Client: A lysine on a target loop sits among the light-chain residues of my antibody Fv. The target is a metal-binding protein from Gammaproteobacteria.

Target sequence: MTSIKKYVLAGFLMTFLMVTGCTSEEKAESERDSNSTPKLLTSSSYNLYKSESCGCCEEWMEYMSDKGYHALIHHPKNLTAVKSSLGIDSEYQSCHTAVFENGYVMEGHVPAKFVTQFMNNPPDGALGLAVPGMPVGSPGMEMEGRFKPYNIYLLKKDGSTEVYASVESADQQ

Starting Fv: VH: QVQLQESGPGLVKPSQTLSLTCSFSGFSSSARPLNFGWIRQPSGKGLEWLAHIYYRDYKVYNPSLKSRLTISKDTSKNQVSLKITSVTAADTAVYFCAHINLALLSLDYWGQGTLVTVSS VL: DIQMTQSTSSLSASVGDRVTITCRASQSISNELNWYQQKPGKAVKLLIYYASQLQSGVPSRFSGSGSGTDYTLTISSLQQEDFATYFCQQNDDGLSTFGQGTKLEIK

Co-folded model of the target and the binder:
Amino acid sequence: MTSIKKYVLAGFLMTFLMVTGCTSEEKAESERDSNSTPKLLTSSSYNLYKSESCGCCEEWMEYMSDKGYHALIHHPKNLTAVKSSLGIDSEYQSCHTAVFENGYVMEGHVPAKFVTQFMNNPPDGALGLAVPGMPVGSPGMEMEGRFKPYNIYLLKKDGSTEVYASVESADQQ
Amino acid sequence: QVQLQESGPGLVKPSQTLSLTCSFSGFSSSARPLNFGWIRQPSGKGLEWLAHIYYRDYKVYNPSLKSRLTISKDTSKNQVSLKITSVTAADTAVYFCAHINLALLSLDYWGQGTLVTVSS
Amino acid sequence: DIQMTQSTSSLSASVGDRVTITCRASQSISNELNWYQQKPGKAVKLLIYYASQLQSGVPSRFSGSGSGTDYTLTISSLQQEDFATYFCQQNDDGLSTFGQGTKLEIK
């Protein structure tokens, strides 16, 4: 039982990777990437806060995993309190909140390319990025080939916001 | 090096207001914005959380004590303060301030604590 | 209200022992649990966050495990400096609730 508990410990995030269902082959070209690729980010892991039943949150998490970002999942009883403590105003809120090791916030279905772009050159005073709501066609919200154009907002620590990028089609994601 | 230092009156009489200050220093610019909590420990007993203050002045209080607590922060002075009104002997404790790490949802740096005794 | 219980108030052990300390929540807290170490005259130290994640600078002999309502802190080979009081703490509901503490004493 002790070894099983250590297994559970070692695998809370890595158990997904150490479970035999993760396959013995290695998309682990990712591991080579961590050694050979210059770090465009300070970290590839993040804390994901979502409701237990949120399917689109899980789709976004899987999309991010395919891009090399790996979640530690949280199901807080009071998700709104988490967002309030992070300073995310209600008009910018989405179904999930990602907090990266540097404390930067990615609220909602932010495309990985903009996460990477932001992390490589964070604007002064930045809290993070937000995609309010759940725009159809955003990552994790792909539905029947439909797409609703949306903005990615820069959230500032002082509570101000501005448009970081406008996404007009899936090709821009 | 990260440091938090509590200061308080040492001795307070019943029914008075207890005022505590936490001075902080040594946080890197990447650790900002900074968030803090207050915790107390009566002699020989466990830890009791009192309040959190987050940047942009969002505050959360222990519900059982909320009517008597006020937390505030003065970033220009690198200070966090706590007031407890109408104190009794039950408020005798060591009082700690601690930094809240939002990425970890945990209290990653604590001060050494300051003893406050409520006695007539 | 979520209540945290550490049923063992004190524990005696020897250097080199494997020690486990338990913590029980009154309802499921979905791994939103931290462990802290307190020594007299010293600042309280974070050991484990999110039930099992080791804080930077904490020796690897410390580990955390559990889920739902039942959580454990394990010290795989006890060292002289590990004699202290250990507290669990939950933050699943936006409030911060500590267990009563478990004092780990030499022999």
């Amino acid at each position: 039982m002790t070894s099983i508990k250590k297994y559970v410990l070692a695998g809370f995030l890595m158990t997904f990777l150490m479970v035999t269902g993760c396959t013995s082959e290695e998309k682990a070209e990712s591991e080579r990437d961590s050694n050979s690729t210059p770090k465009l980010l300070t970290s590839s892991s993040y804390n994901l806060y979502k409701s237990e039943s949120c399917g689109c949150c899980e789709e976004w998490m899987e999309y991010m995993s395919d891009k090399g970002y790996h979640a530690l999942i949280h199901h807080p009883k009071n998700l709104t309190a988490v967002k309030s403590s992070l300073g995310i105003d209600s008009e910018y809120q989405s179904c999930h909140t990602a907090v990266f090791e540097n404390g930067y916030v990615m609220e909602g279905h932010v495309p990985a390319k903009f996460v990477t772009q932001f992390m490589n050159n964070p604007p002064d005073g930045a809290l993070g990025l937000a995609v309010p709501g759940m725009p159809v066609g955003s990552p994790g919200m792909e539905m029947e080939g439909r797409f609703k154009p949306y903005n990615i907002y820069l959230l500032k620590k002082d509570g101000s916001t501005e448009v970081y990028a406008s996404v007009e089609s899936a090709d821009q994601q | 090096q990260v440091q938090l230092q509590e200061s308080g009156p040492g001795l307070v009489k019943p029914s008075q207001t207890l005022s505590l200050t936490c001075s902080f220093s040594g946080f890197s610019s990447s650790a900002r914005p900074l968030n803090f909590g207050w915790i107390r420990q009566p002699s020989g007993k466990g830890l009791e959380w009192l309040a959190h203050i987050y940047y942009r002045d969002y505050k959360v209080y222990n519900p059982s004590l909320k009517s008597r607590l006020t937390i505030s922060k003065d970033t220009s002075k690198n200070q966090v303060s706590l007031k407890i009104t109408s104190v009794t002997a039950a408020d005798t404790a060591v009082y700690f301030c601690a930094h809240i790490n939002l990425a970890l949802l945990s209290l990653d740096y604590w001060g050494q604590g300051t003893l406050v005794t409520v006695s007539s | 209200d979520i209540q945290m219980t550490q049923s063992t108030s004190s524990l005696s052990a020897s250097v080199g022992d494997r020690v486990t300390i338990t913590c029980r929540a009154s309802q499921s807290i979905s791994n939103e649990l931290n462990w802290y170490q307190q020594k007299p005259g010293k600042a309280v130290k974070l050991l484990i966050y999110y039930a099992s994640q080791l804080q930077s600078g904490v020796p690897s002999r410390f580990s955390g495990s559990g889920s739902g309502t039942d959580y454990t802190l394990t010290i795989s080979s006890l060292q002289q400096e590990d004699f202290a009081t250990y507290f669990c703490q939950q933050n699943d509901d936006g409030l911060s609730t500590f267990g009563q503490g478990t004092k780990l004493e030499i022999k």

Consultant: That is target Lys77, which forms a salt bridge with light Asp92. Across the site, heavy CDR-H2 meets the end of a target helix, Ser84 to Leu86, and the loop bearing Lys157. Numbering runs sequentially along each chain. Every structure and outcome here is predicted, and none is measured.

Client: How does heavy p.Tyr54Thr fare?

Consultant: It ranks far worse than the start. This CDR-H2 tyrosine rests against target Ser85, and with threonine the Fv has no reliable predicted placement. The short, branched side chain probably cannot cover the same surface.

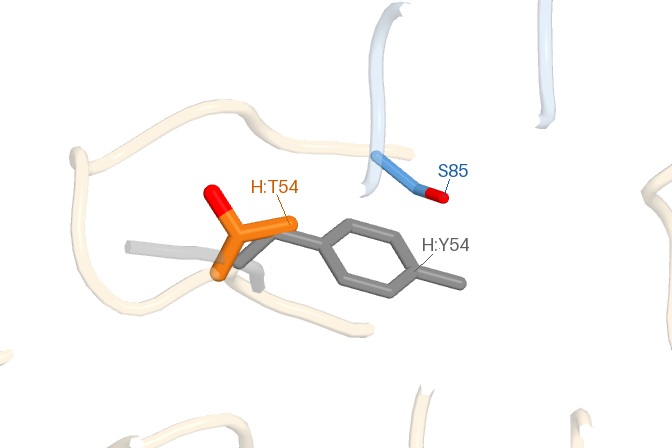
Heavy p.Tyr54Thr is overlaid on the earlier pose, with the old side chain gray, the new one orange and target Ser85 blue. Here and below, any dashes link polar atoms that lie close in one sampled model; the text counts only contacts that most of the models share.

Client: What about heavy p.Tyr54Gln/p.Tyr58Trp?

Consultant: That candidate is far inferior by the score. Heavy Tyr58, also in CDR-H2, lies over target Ser84 and Ser85, so both tyrosines on these serines change together. The resulting pose is uncertain, and neither replacement can be blamed alone.

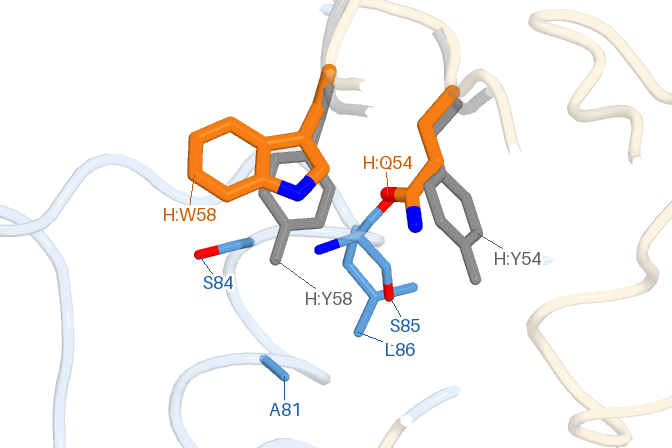
Heavy p.Tyr54Gln/p.Tyr58Trp is overlaid on the earlier pose beside target Ala81, Ser84, Ser85 and Leu86.

Client: And heavy p.Tyr58Leu/p.Ala103Leu?

Consultant: It ranks much worse, with no dependable pose. Heavy Ala103 in CDR-H3 originally hydrogen-bonds through its backbone to target Asn47. Leucine might crowd that approach, or losing the ring at heavy 58 might be enough.

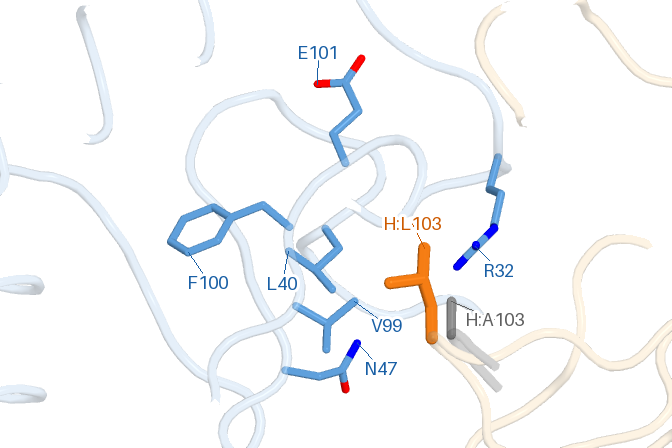
Heavy p.Ala103Leu appears near target Asn47, Val99, Phe100 and Glu101.

Client: What comes of heavy p.Arg56Gly/p.Leu105Phe?

Consultant: By the score, a far inferior candidate whose placement is unresolved. Heavy Arg56 in CDR-H2 makes a salt bridge with target Asp89 and a hydrogen bond to the Gly87 backbone. Glycine gives up that charged side chain, though enlarging heavy Leu105 against target Tyr49 may also hurt.

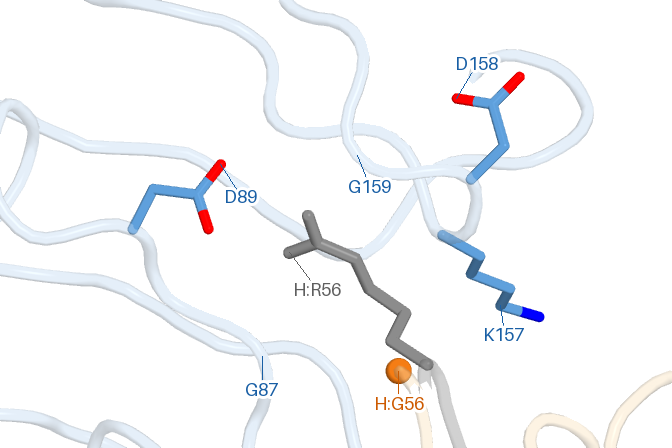
Heavy p.Arg56Gly is overlaid on the earlier pose near target Gly87, Asp89 and Gly159.

Client: How about heavy p.Tyr54Gly?

Consultant: This ranks far worse. No side chain remains to cover target Ser85, and no credible pose emerges.

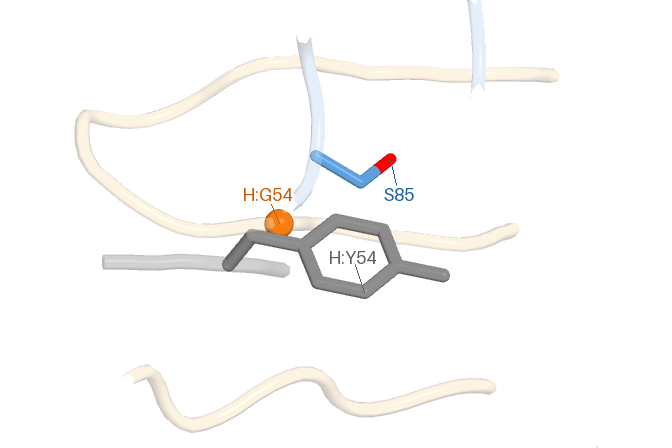
Heavy p.Tyr54Gly is shown with target Ser85.

Client: And next door, heavy p.Tyr55Asp?

Consultant: It is greatly inferior by the score. The tyrosine hydrogen-bonds to the backbone of target Leu86 and leans on Leu86 and Lys157. Aspartate leaves the pose in doubt, perhaps because a short, charged group is costly to bury there.

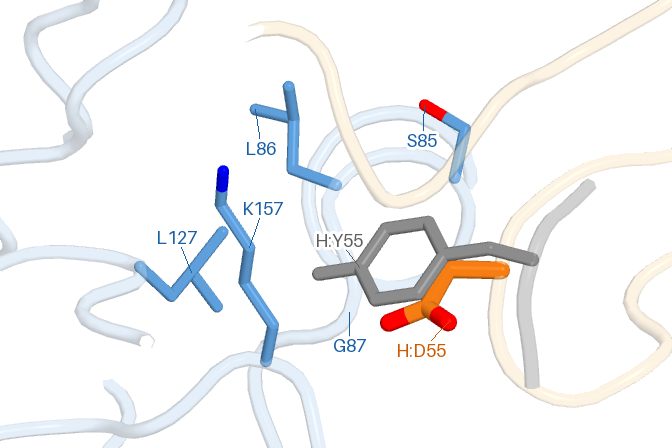
Heavy p.Tyr55Asp appears with target Leu86, Gly87, Leu127 and Lys157.

Client: What does light p.Ser52Ile do?

Consultant: The ranking is essentially unchanged, so the start remains the running best. This CDR-L2 serine has no consistent target contact, whereas isoleucine, in a shifted pose, touches target Pro38, Lys39 and Leu40. Extra contact need not improve a design.

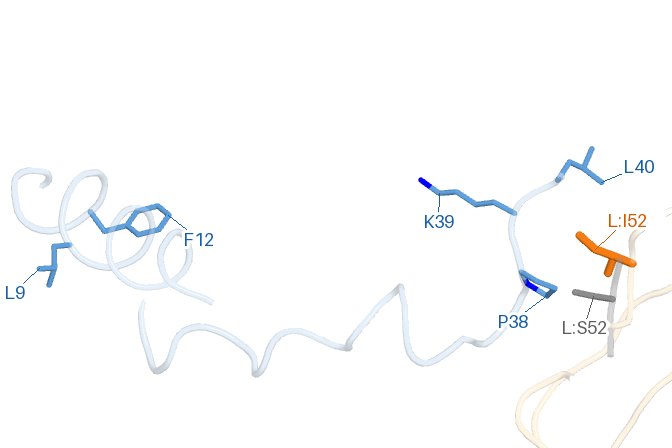
Light p.Ser52Ile is shown near target Pro38, Lys39 and Leu40.

Client: Where does heavy p.Tyr54Leu rank?

Consultant: Far worse, and without a trustworthy pose. Hydrophobicity alone seems insufficient against target Ser85. Taken with threonine and glycine, this suggests a need for tyrosine's broad, flat side chain.

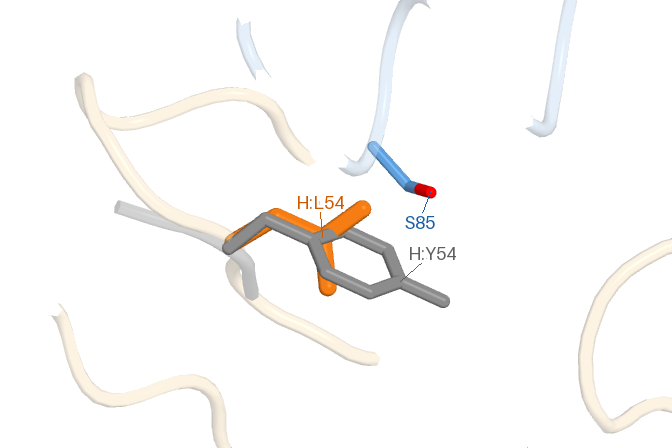
Heavy p.Tyr54Leu is overlaid on the earlier pose beside target Ser85.

Client: What of heavy p.Leu102Phe/light p.Asp92Glu?

Consultant: The pair is far inferior by the score. Heavy Leu102 in CDR-H3 originally touches target Leu86, and light Asp92 in CDR-L3 pairs with target Lys77. Both replacements keep the general chemistry but add size. Either could spoil the fit, and the pose is too uncertain to say which.

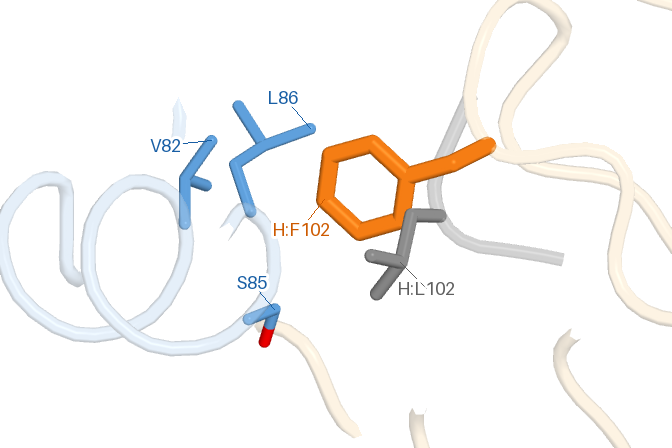
Heavy p.Leu102Phe appears beside target Val82, Ser85 and Leu86.

Client: And light p.Asp92Tyr?

Consultant: It ranks better and becomes the running best. Tyrosine gives up the salt bridge but keeps the backbone hydrogen bond with target Lys77, and lies against both Pro76 and Lys77. As the pose shifts, light Ile2, Gln27 and Ser28 release that lysine and light Asp93 meets it. A ring against proline and the lysine's hydrocarbon stem plausibly outweighs the charge pairing.

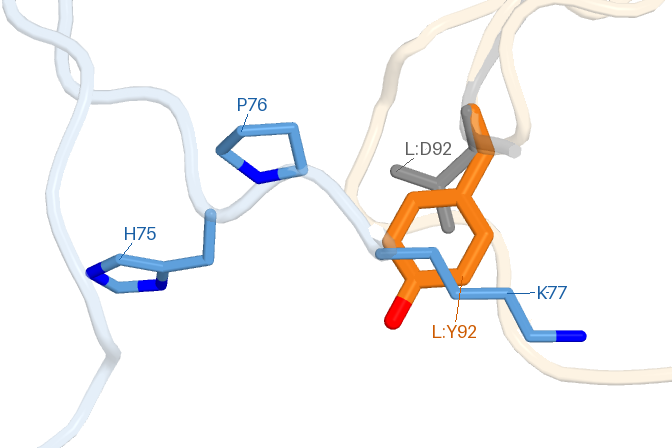
Light p.Asp92Tyr is shown with target His75, Pro76 and Lys77, the old binder overlaid on the new pose.

Client: On that background, how is heavy p.Tyr55Leu?

Consultant: Superior by the score, so it is carried forward. The tyrosine's hydrogen bond to target Leu86 and its contact with Gly87 go, while leucine settles against target Leu127 and Lys157. The pose moves, taking heavy Pro33 off Lys157, and heavy Arg56 gains a hydrogen bond to that lysine's backbone and contact with target Asp158. A compact nonpolar group appears to suit this spot, which also fits the aspartate result.

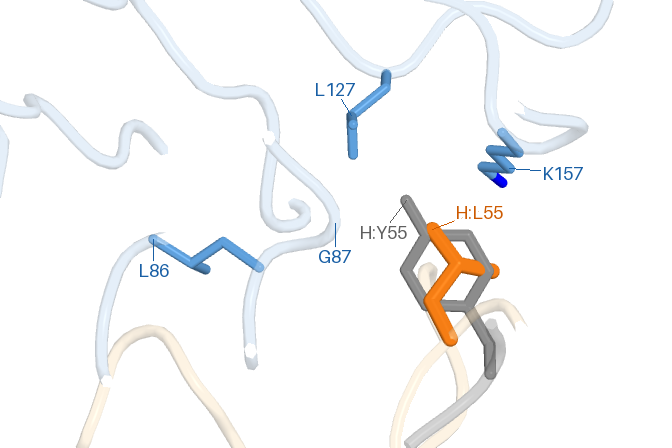
Heavy p.Tyr55Leu appears among target Leu86, Gly87, Leu127 and Lys157.

Client: What about heavy p.Leu55Thr/light p.Tyr92Glu?

Consultant: That candidate ranks far worse than the running best and cannot be placed reliably. It removes both the leucine beside target Leu127 and the ring beside target Pro76. Lost nonpolar packing at either position is a likely cause.

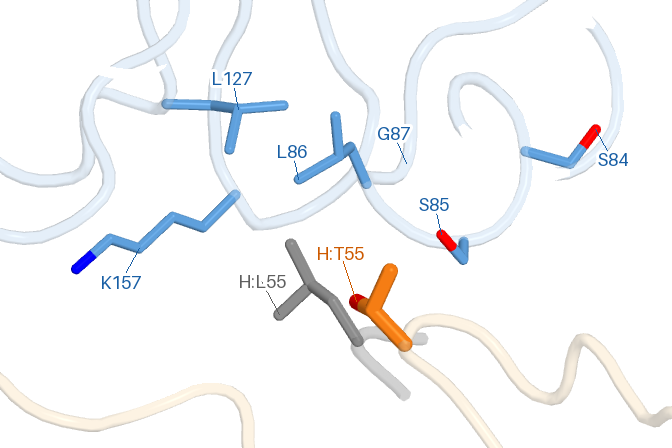
Heavy p.Leu55Thr is shown near target Leu86, Leu127 and Lys157.

Client: And heavy p.Leu105Met/light p.Gln53Arg?

Consultant: Together they rank better, and both are kept. Methionine in CDR-H3 retains leucine's contact with target Tyr49. In CDR-L2, glutamine has by now moved to target Leu40, whereas arginine lies against Leu72. Heavy Arg32 and Pro33 also regain target Lys157. Long, flexible side chains may fit more easily, but neither replacement earns separate credit.

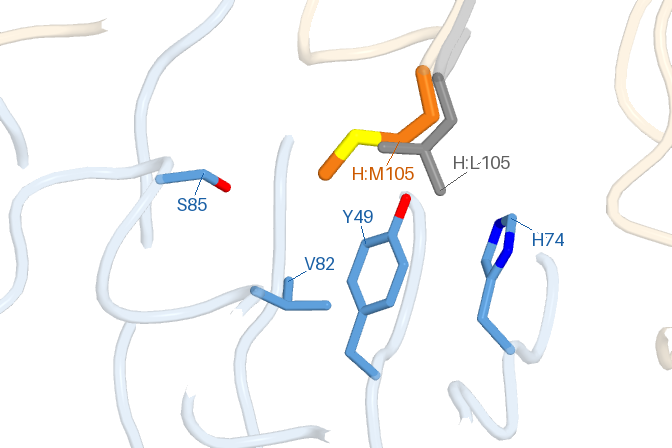
Heavy p.Leu105Met appears with target Tyr49, His74, Val82 and Ser85.

Client: How does heavy p.Leu102Lys/p.Tyr109Phe compare?

Consultant: It is superior by the score and takes over as the running best. Heavy 102 trades target Leu86 for Gly103 as the pose shifts, and heavy Met105 moves from target Tyr49 onto Leu86. Heavy Ala103 switches its backbone hydrogen bond from target Asn47 to Tyr49, and its packing from Glu101 to Val99. This reseating of CDR-H3 may explain the gain. Heavy 109 has no stable target contact either way, but could contribute indirectly.

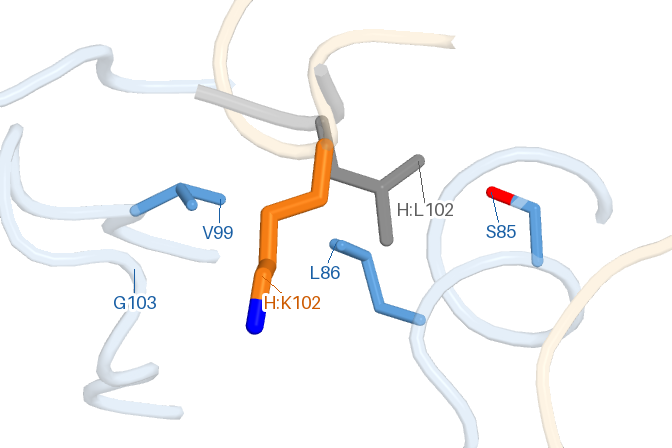
Heavy p.Leu102Lys is shown with target Ser85, Leu86, Val99 and Gly103.

Client: And heavy p.Tyr58Met?

Consultant: It ranks far worse and is not kept. Methionine still touches target Ser84 and Ser85, and heavy Lys102 adds contact with target Leu86, so the contacts do not explain the drop. Tyrosine's rigid ring may simply fit the helix better.

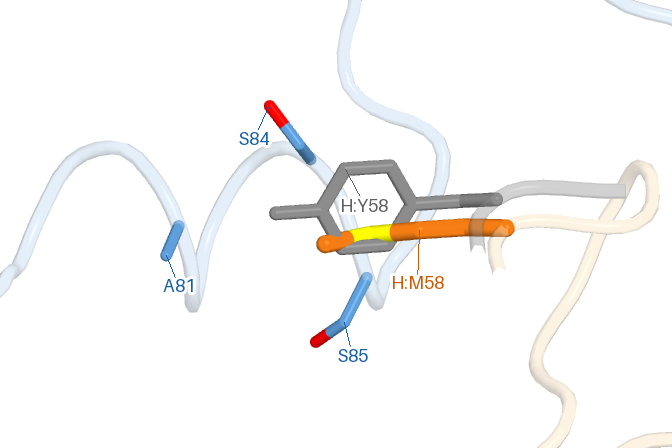
Heavy p.Tyr58Met appears beside target Ala81, Ser84 and Ser85.

Client: Which candidate is best overall?

Consultant: The one carrying heavy p.Tyr55Leu/p.Leu102Lys/p.Leu105Met/p.Tyr109Phe and light p.Gln53Arg/p.Asp92Tyr. It ranks far better than the start, and its interface is confidently predicted.

Its sequence: VH: QVQLQESGPGLVKPSQTLSLTCSFSGFSSSARPLNFGWIRQPSGKGLEWLAHIYLRDYKVYNPSLKSRLTISKDTSKNQVSLKITSVTAADTAVYFCAHINKALMSLDFWGQGTLVTVSS VL: DIQMTQSTSSLSASVGDRVTITCRASQSISNELNWYQQKPGKAVKLLIYYASRLQSGVPSRFSGSGSGTDYTLTISSLQQEDFATYFCQQNYDGLSTFGQGTKLEIK

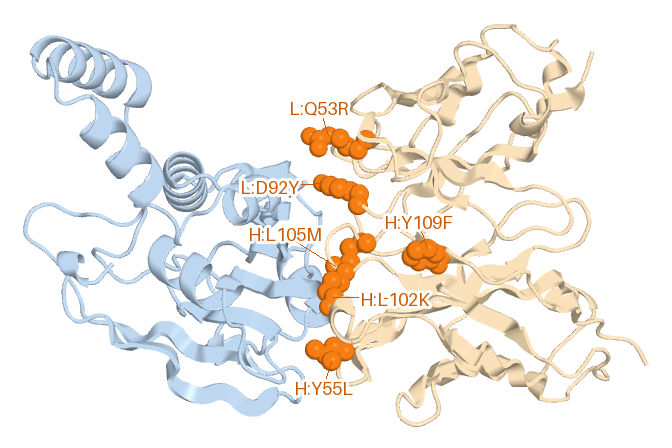
The whole complex shows the target pale blue, the binder pale orange and side chains differing from the start as orange spheres.

Client: So what does this target want from a binder?

Consultant: The predictions favor tyrosines at heavy 54 and 58 against the target helix's serines, a compact nonpolar residue at heavy 55 beside target Leu127, and an aromatic ring at light 92 over target Pro76 and Lys77. The best candidate also retains heavy Arg56 paired with target Asp89, a small heavy Ala103, and light Glu32 and Tyr50 around target His74, though none is varied alone. Long, flexible side chains at heavy 102, heavy 105 and light 53 are favored only on evidence from paired replacements. The predictions argue against small or aliphatic residues at heavy 54, methionine at heavy 58 and aspartate at heavy 55.